The target is an ArnR1-like winged helix-turn-helix domain-containing protein from Cytophagales, possibly a single domain of it: MVLTFGQYSTLAAMRRCVTREQLAAQTSFDQLMVKYYIMVLLSNGLVAASYDEEDNDLCYKLTDAGVDCIQDYERSNPELTIRRMVY

The starting design is a 93-residue minibinder: MSLKERVKELAREGPESSVKLRDEFGFIYRLFLLKDGDDYVGAVVAYNSKGEPSPEYIEIRVSSKKSLLNRLARIVLSSEEYEEAKKFLEALQ

The predicted pose of the binder on its target:
């Protein structure tokens, strides 16, 4: 699968299980952006939802296909990194 | 000034000096093209629904204009976006 920038940024934030709120905090995407990117990644089988009983909320993490997809993307694009503008 | 600070200023002050990229959901991404020492850099910045730039950006850093255009064409650009990026890069020196 060829990832868009938004899909890659979202996938890269899910290396550990994260809730929608945690994903928004990490990426600084608003709720609408998070909703649409999660929906695409779920429908393509790159992430899976599970219920986190401690947080009483869904969390999302990479499937095996999602891990492979990130690795292929980064291997194909060694010149590309995610930066923060900080402060 | 650091590259990160230059990108921050460009993203907040000069969106008209960027290539607007198409997103599958209609979200706004902008490509800023810069020279940083001997390197050529493409900085891809997302904007939220209020028009505010994300503090994250994707940096693509290469050593030549040709290499940057080739990488961008493979990752992000339609032919229209490619030609616009080429014009911006040709103006860099």
């Amino acid at each position: 699968m060829v990832l868009t920038f938004g899909q890659y940024s979202t996938l890269a934030a899910m290396r550990r299980c994260v809730t929608r709120e945690q994903l928004a905090a990490q990426t600084s995407f608003d709720q609408l952006m998070v909703k649409y990117y999660i929906m695409v990644l779920l429908s393509n089988g790159l992430v899976a939802a599970s219920y986190d009983e401690e947080d009483n909320d869904l969390c999302y993490k990479l499937t095996d296909a999602g891990v492979d997809c990130i690795q292929d993307y980064e291997r194909s694009n060694p010149e590309l990194t995610i930066r923060r503008m900080v402060y | 000034m650091s590259l990160k600070e230059r990108v921050k200023e460009l993203a907040r002050e000069g969106p008209e000096s960027s290539v607007k990229l198409r997103d599958e959901f209609g979200f706004i991404y902008r490509l800023f093209l810069l020279k940083d020492g001997d390197d050529y850099v493409g900085a891809v910045v997302a904007y939220n629904s209020k028009g505010e730039p994300s503090p994250e950006y994707i940096e693509i850093r290469v050593s030549s204009k040709k290499s940057l255009l080739n990488r961008l064409a493979r990752i992000v650009l339609s032919s229209e976006e490619y030609e616009e990026a080429k014009k911006f890069l040709e103006a860099l020196q």

The binder's fourth strand pairs with the target's backbone along E79 to M85, while its sheet and loops cover target helix residues F5, L32, M33, Y36 and Y37. All structures and binding effects here are computed, and none has been tested experimentally. Residues belong to the binder unless marked as the target's.

Problem: What does the loop change E24V do?

Solution: The predicted effect is negative. Glutamate hydrogen bonds to target T4 and Q7, whereas valine finds no steady partner. A branched, nonpolar side chain may suit this polar spot poorly.

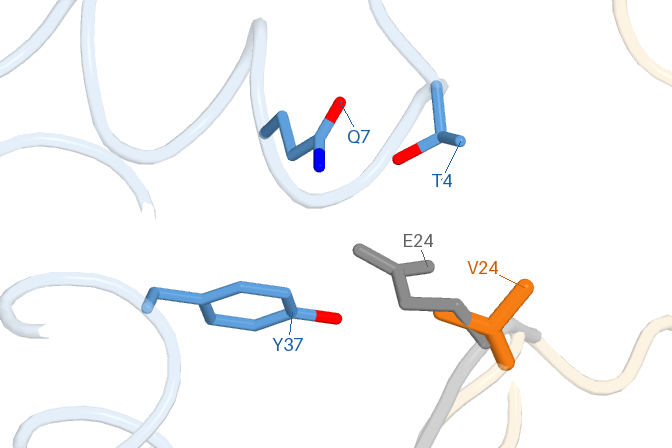
E24V near target T4, Q7 and Y37, with the old side chain gray, the new one orange and target residues blue. Dashes in these pictures mark polar contacts in a single prediction; the text follows the consensus of the predictions, so the two can differ.

Problem: How do the strand changes A46R, Y57W and I58R fare together?

Solution: This variant is inferior to the start by the score. R46 reaches target F29, W57 adds target R84, and R58 hydrogen bonds to target S9, but Y29 loses its bond to target Y37. Placing a charge among target F5, L80 and I82 may outweigh the gains.

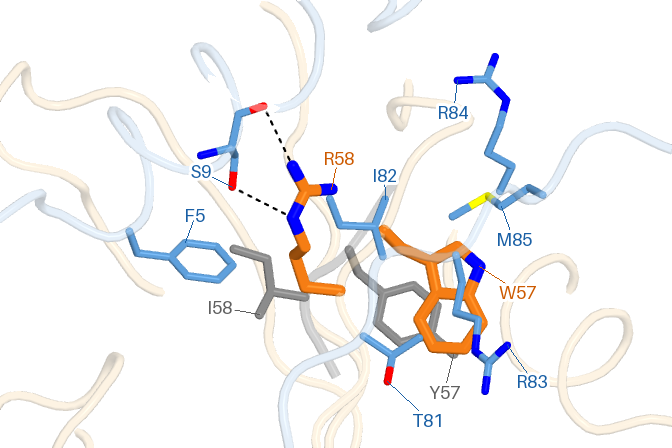
I58R and Y57W with target F5, S9 and T81 through M85.

Problem: What follows from adding a hydroxyl in the second strand, with F27Y?

Solution: It is predicted to destabilize the complex greatly. F27 lies against target L32, M33, Y36 and Y37, a hydrophobic patch that may not accommodate a hydroxyl. The variant cannot be placed reliably, so this remains an inference.

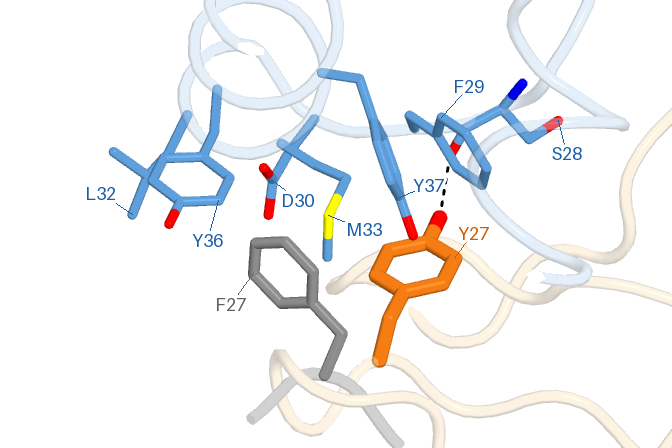
F27Y with target L32, M33, Y36 and Y37.

Problem: What about P55N, in the loop before the fourth strand?

Solution: The predicted effect is strongly positive, and this becomes the best design so far. Proline rests on target S28 and R84. Asparagine keeps the backbone bond to target M85 and hydrogen bonds to target S28 through both backbone and side chain. A short polar residue seems to fit this target loop well.

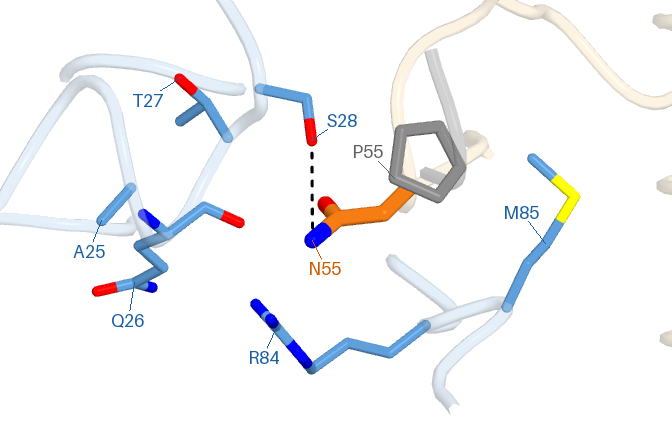
P55N with target T27, S28, R84 and M85.

Problem: With N55 in place, what do L21I, Y29W and E56I bring?

Solution: They are predicted to stabilize the complex and are carried forward. I21 withdraws from target F5, while the larger W29 reaches target F29 and still bonds to target Y37. I56 trades a salt bridge with target R84 for packing on target T27 and F29. Covering that phenylalanine plausibly helps, though no single change can be credited.

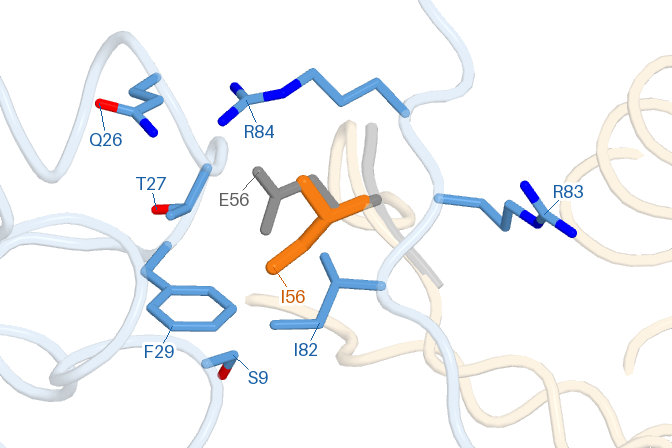
E56I with target T27, F29, I82 and R84.

Problem: Does reversing a loop charge with E24K matter?

Solution: The predicted effect is about neutral, and E24 stays. Lysine gives up the hydrogen bonds to target T4 and Q7 and only grazes target Y37. Valine lost those bonds too, so polarity or flexibility may matter more here than the bonds do.

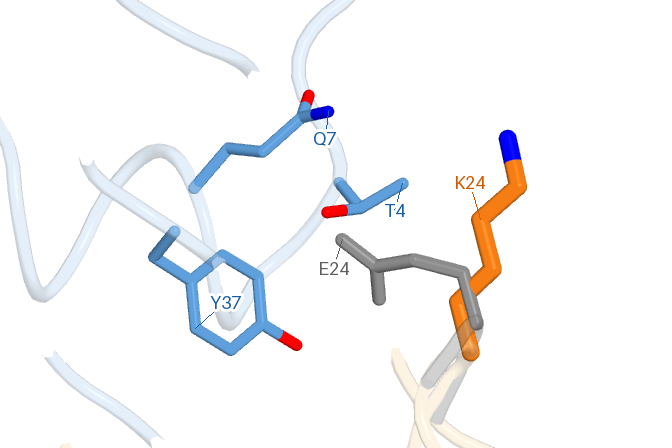
E24K with target T4, Q7 and Y37.

Problem: How does a variant with A11W, F25V and W29I compare?

Solution: It is far inferior by the score and has no dependable modeled placement. F25 had covered target Y36, Y37 and V40, and W29 target F5, G6 and F29. Removing both rings probably weakens packing, though added bulk at helix position 11, near target M85, could contribute.

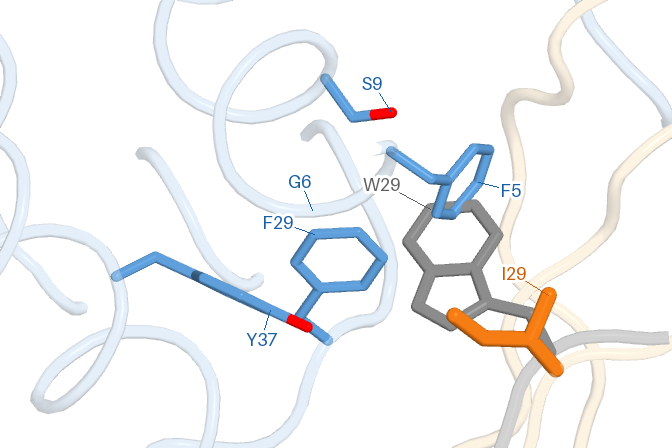
W29I with target F5, G6, F29 and Y37.

Problem: What results from K4Q, F27V, I56W and E59S?

Solution: The predicted effect is negative. Q4 stays peripheral and W56 adds contact with target S9, but V27 no longer reaches target L32 and Y36. S59 keeps its backbone pairing while losing the salt bridge to target R83. The shortened side chains may be responsible.

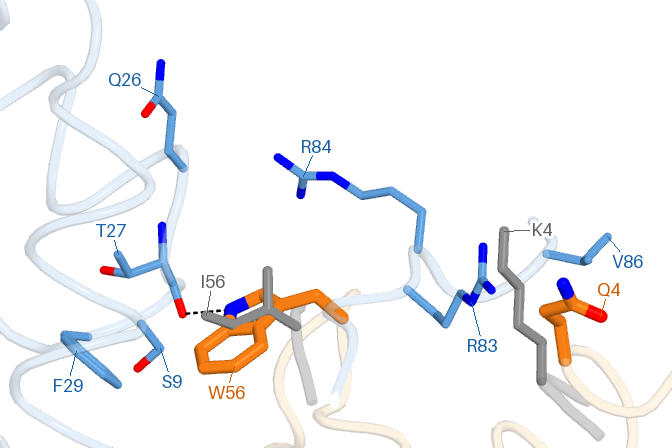
I56W and K4Q with target S9, T27, F29, R84 and V86.

Problem: Where do K4R, I21T, F25M and I58F lead?

Solution: Together they are predicted to destabilize the complex severely. R4 packs along target R84 to V86, and F58 adds target Y8, S9 and I82. However, T21 leaves target F5, and M25 loses target Y37 and V40. Lost hydrophobic cover or crowding at 58 could explain the result.

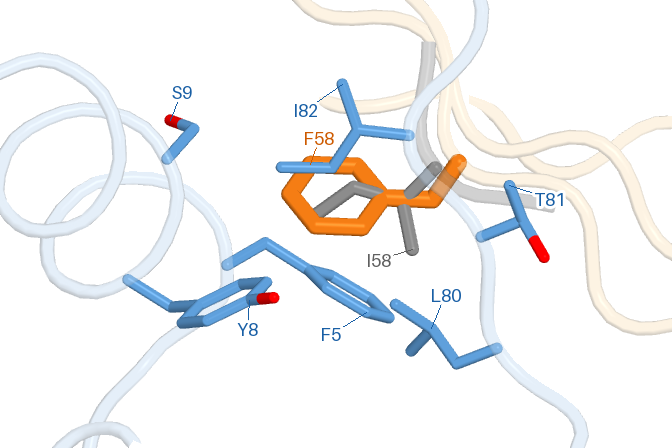
I58F with target F5, Y8, S9, L80 and I82.

Problem: What does Y57E do in the fourth strand?

Solution: The variant is roughly level by the score, so Y57 remains. Glutamate stops packing on target R83 and forms no salt bridge with it, but keeps their backbone bond and the contact with target M85. The ring appears dispensable.

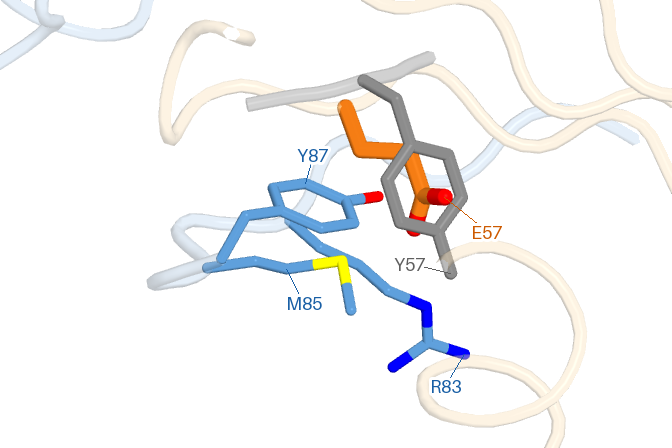
Y57E with target R83, M85 and Y87.

Problem: What happens with the neighboring changes E24R, F25L and F27A?

Solution: The predicted effect is strongly negative. R24 has no lasting contact, L25 retains only target Y36, and A27 only target M33. The smaller side chains probably leave too much of the target's L32 to V40 helix uncovered.

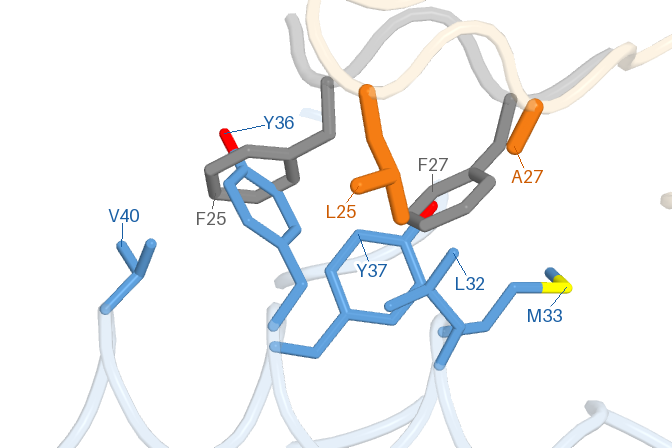
F25L and F27A with target L32, M33, Y36, Y37 and V40.

Problem: How do N48D, I58L, V62L and R71K fare?

Solution: This variant is superior by the score and becomes the best design so far. L58 stays on target F5 and exchanges target L80 for Y8 and I82. D48 still meets target D30, L62 still meets target E79, and K71 preserves the salt bridge to that glutamate. Leucine may fit its hydrophobic pocket better, but its contribution is not isolated.

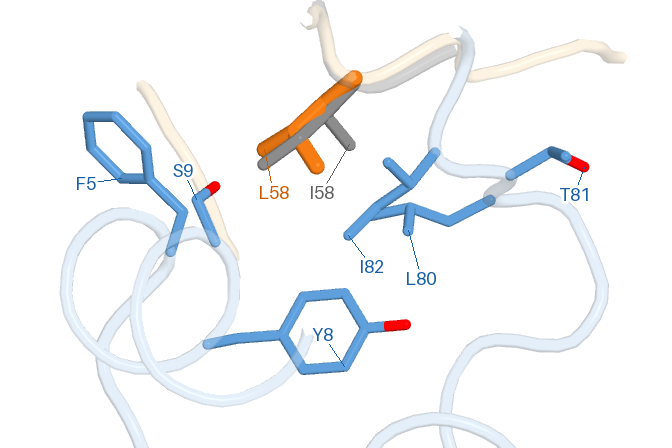
I58L with target F5, Y8, L80 and I82.

Problem: From there, what do K4I, I56S and I75V do?

Solution: Predicted stability is about unchanged, and they are not kept. S56 loses packing on target T27, F29 and R84, I4 gains target M85, and position 75 remains marginal. Either the effects offset each other or the packing at 56 is not essential.

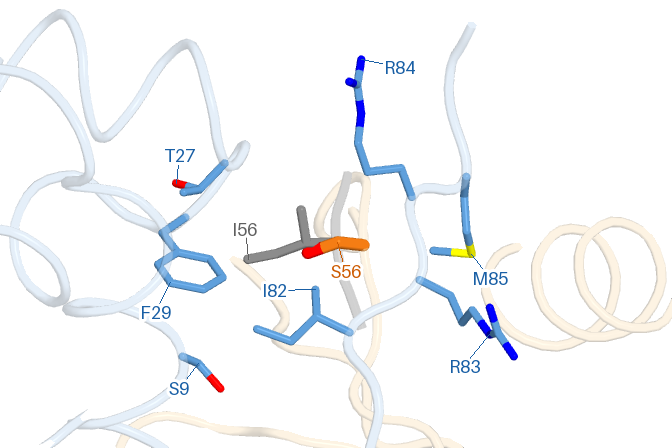
I56S with target T27, F29, I82 and R84.

Problem: What comes of lengthening a loop amide with N55Q?

Solution: It is predicted to destabilize the complex. Glutamine keeps the backbone bonds to target T27 and M85 and the hydrogen bond to target S28, but no longer packs on target T27. Elsewhere, E24 loses target Y37. Length seems to matter alongside hydrogen bonding.

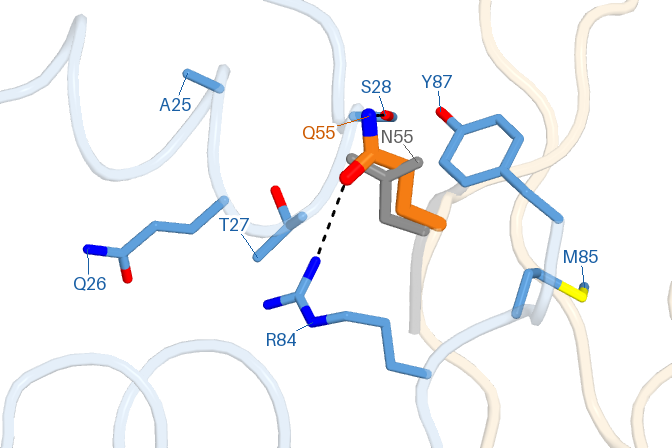
N55Q with target T27, S28 and M85.

Problem: And what of removing that side chain, with N55G?

Solution: The predicted effect is negative. The backbone bonds to target T27 and M85 survive, but packing on target T27 and S28 disappears, along with the hydrogen bond to that serine. This suggests that asparagine's side chain contributes beyond merely replacing proline.

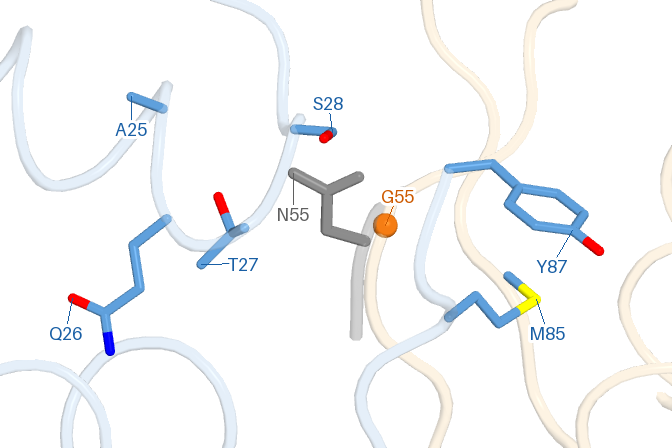
N55G with target T27, S28 and M85.

Problem: How do A11V, D23Y, W29M and S54T work out?

Solution: By the score, the variant is far inferior. V11 packs on target M85, T54 adds target S28, and Y23 swaps target Y37 for bonds to target T4, F5 and G6. Meanwhile M29 loses target G6, F29 and M33, and F25 slips off target Y37 and V40. The new contacts apparently cannot replace that aromatic packing.

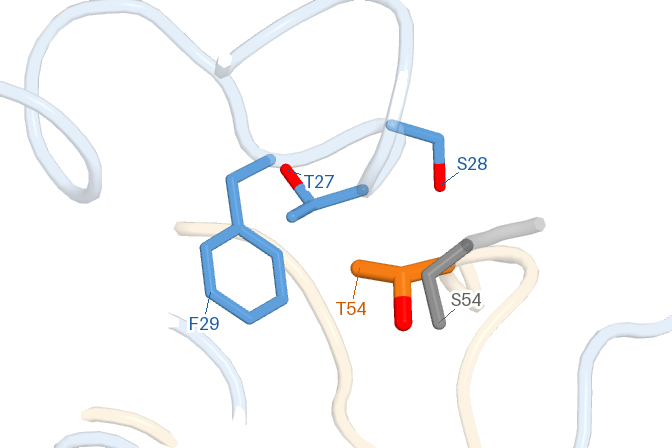
S54T with target T27, S28 and F29.

Problem: What is the effect of K8R, F27Y, A46L and E59W?

Solution: They are predicted to destabilize the complex greatly, and no trustworthy arrangement emerges. Beforehand, K8 meets target M85 to Y87, A46 sits against target F29 and M33, and E59 forms a salt bridge with target R83. F27Y alone was very unfavorable earlier and may suffice, so the other changes cannot be judged.

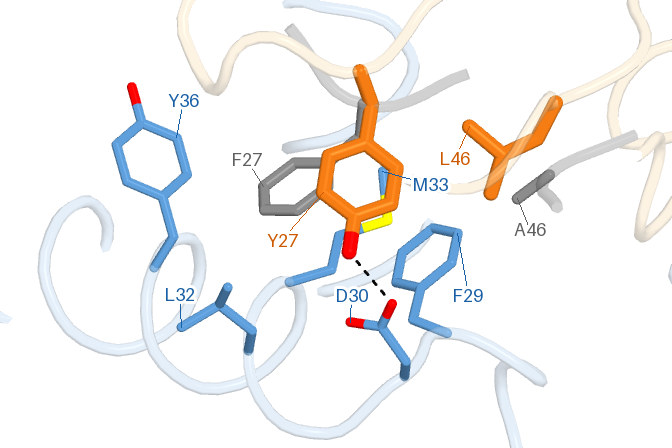
F27Y and A46L with target F29, L32, M33 and Y36.

The best design overall carries L21I, Y29W, N48D, P55N, E56I, I58L, V62L and R71K. It is far superior to the start by the score, and its interface is predicted with confidence.

Its sequence is: MSLKERVKELAREGPESSVKIRDEFGFIWRLFLLKDGDDYVGAVVAYDSKGEPSNIYLEIRLSSKKSLLNKLARIVLSSEEYEEAKKFLEALQ

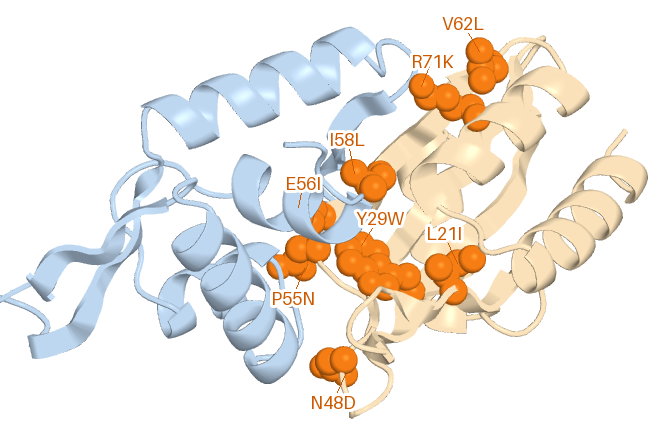
The final complex, with the target pale blue, the binder pale orange and side chains that differ from the start as orange spheres.

For this target, the predictions favor a binder strand paired with target E79 to M85, alongside aromatic cover for the target's helices. That means phenylalanine at 25 and 27 against target L32 to V40, and tryptophan at 29 over target F5 and F29, although much of this evidence comes from combined changes. The clearest single preference is asparagine at 55, beside target T27 and S28, over proline, glutamine or glycine.

The favored design also has leucine at 58 and salt bridges from 59 and 71 to target R83 and E79, respectively. Positions 56 and 57 appear more tolerant, and 24 accepts glutamate or lysine. The predictions argue against valine at 24 and tyrosine at 27 and, less directly, against smaller side chains at 25, 27 or 29 and arginine or phenylalanine at 58.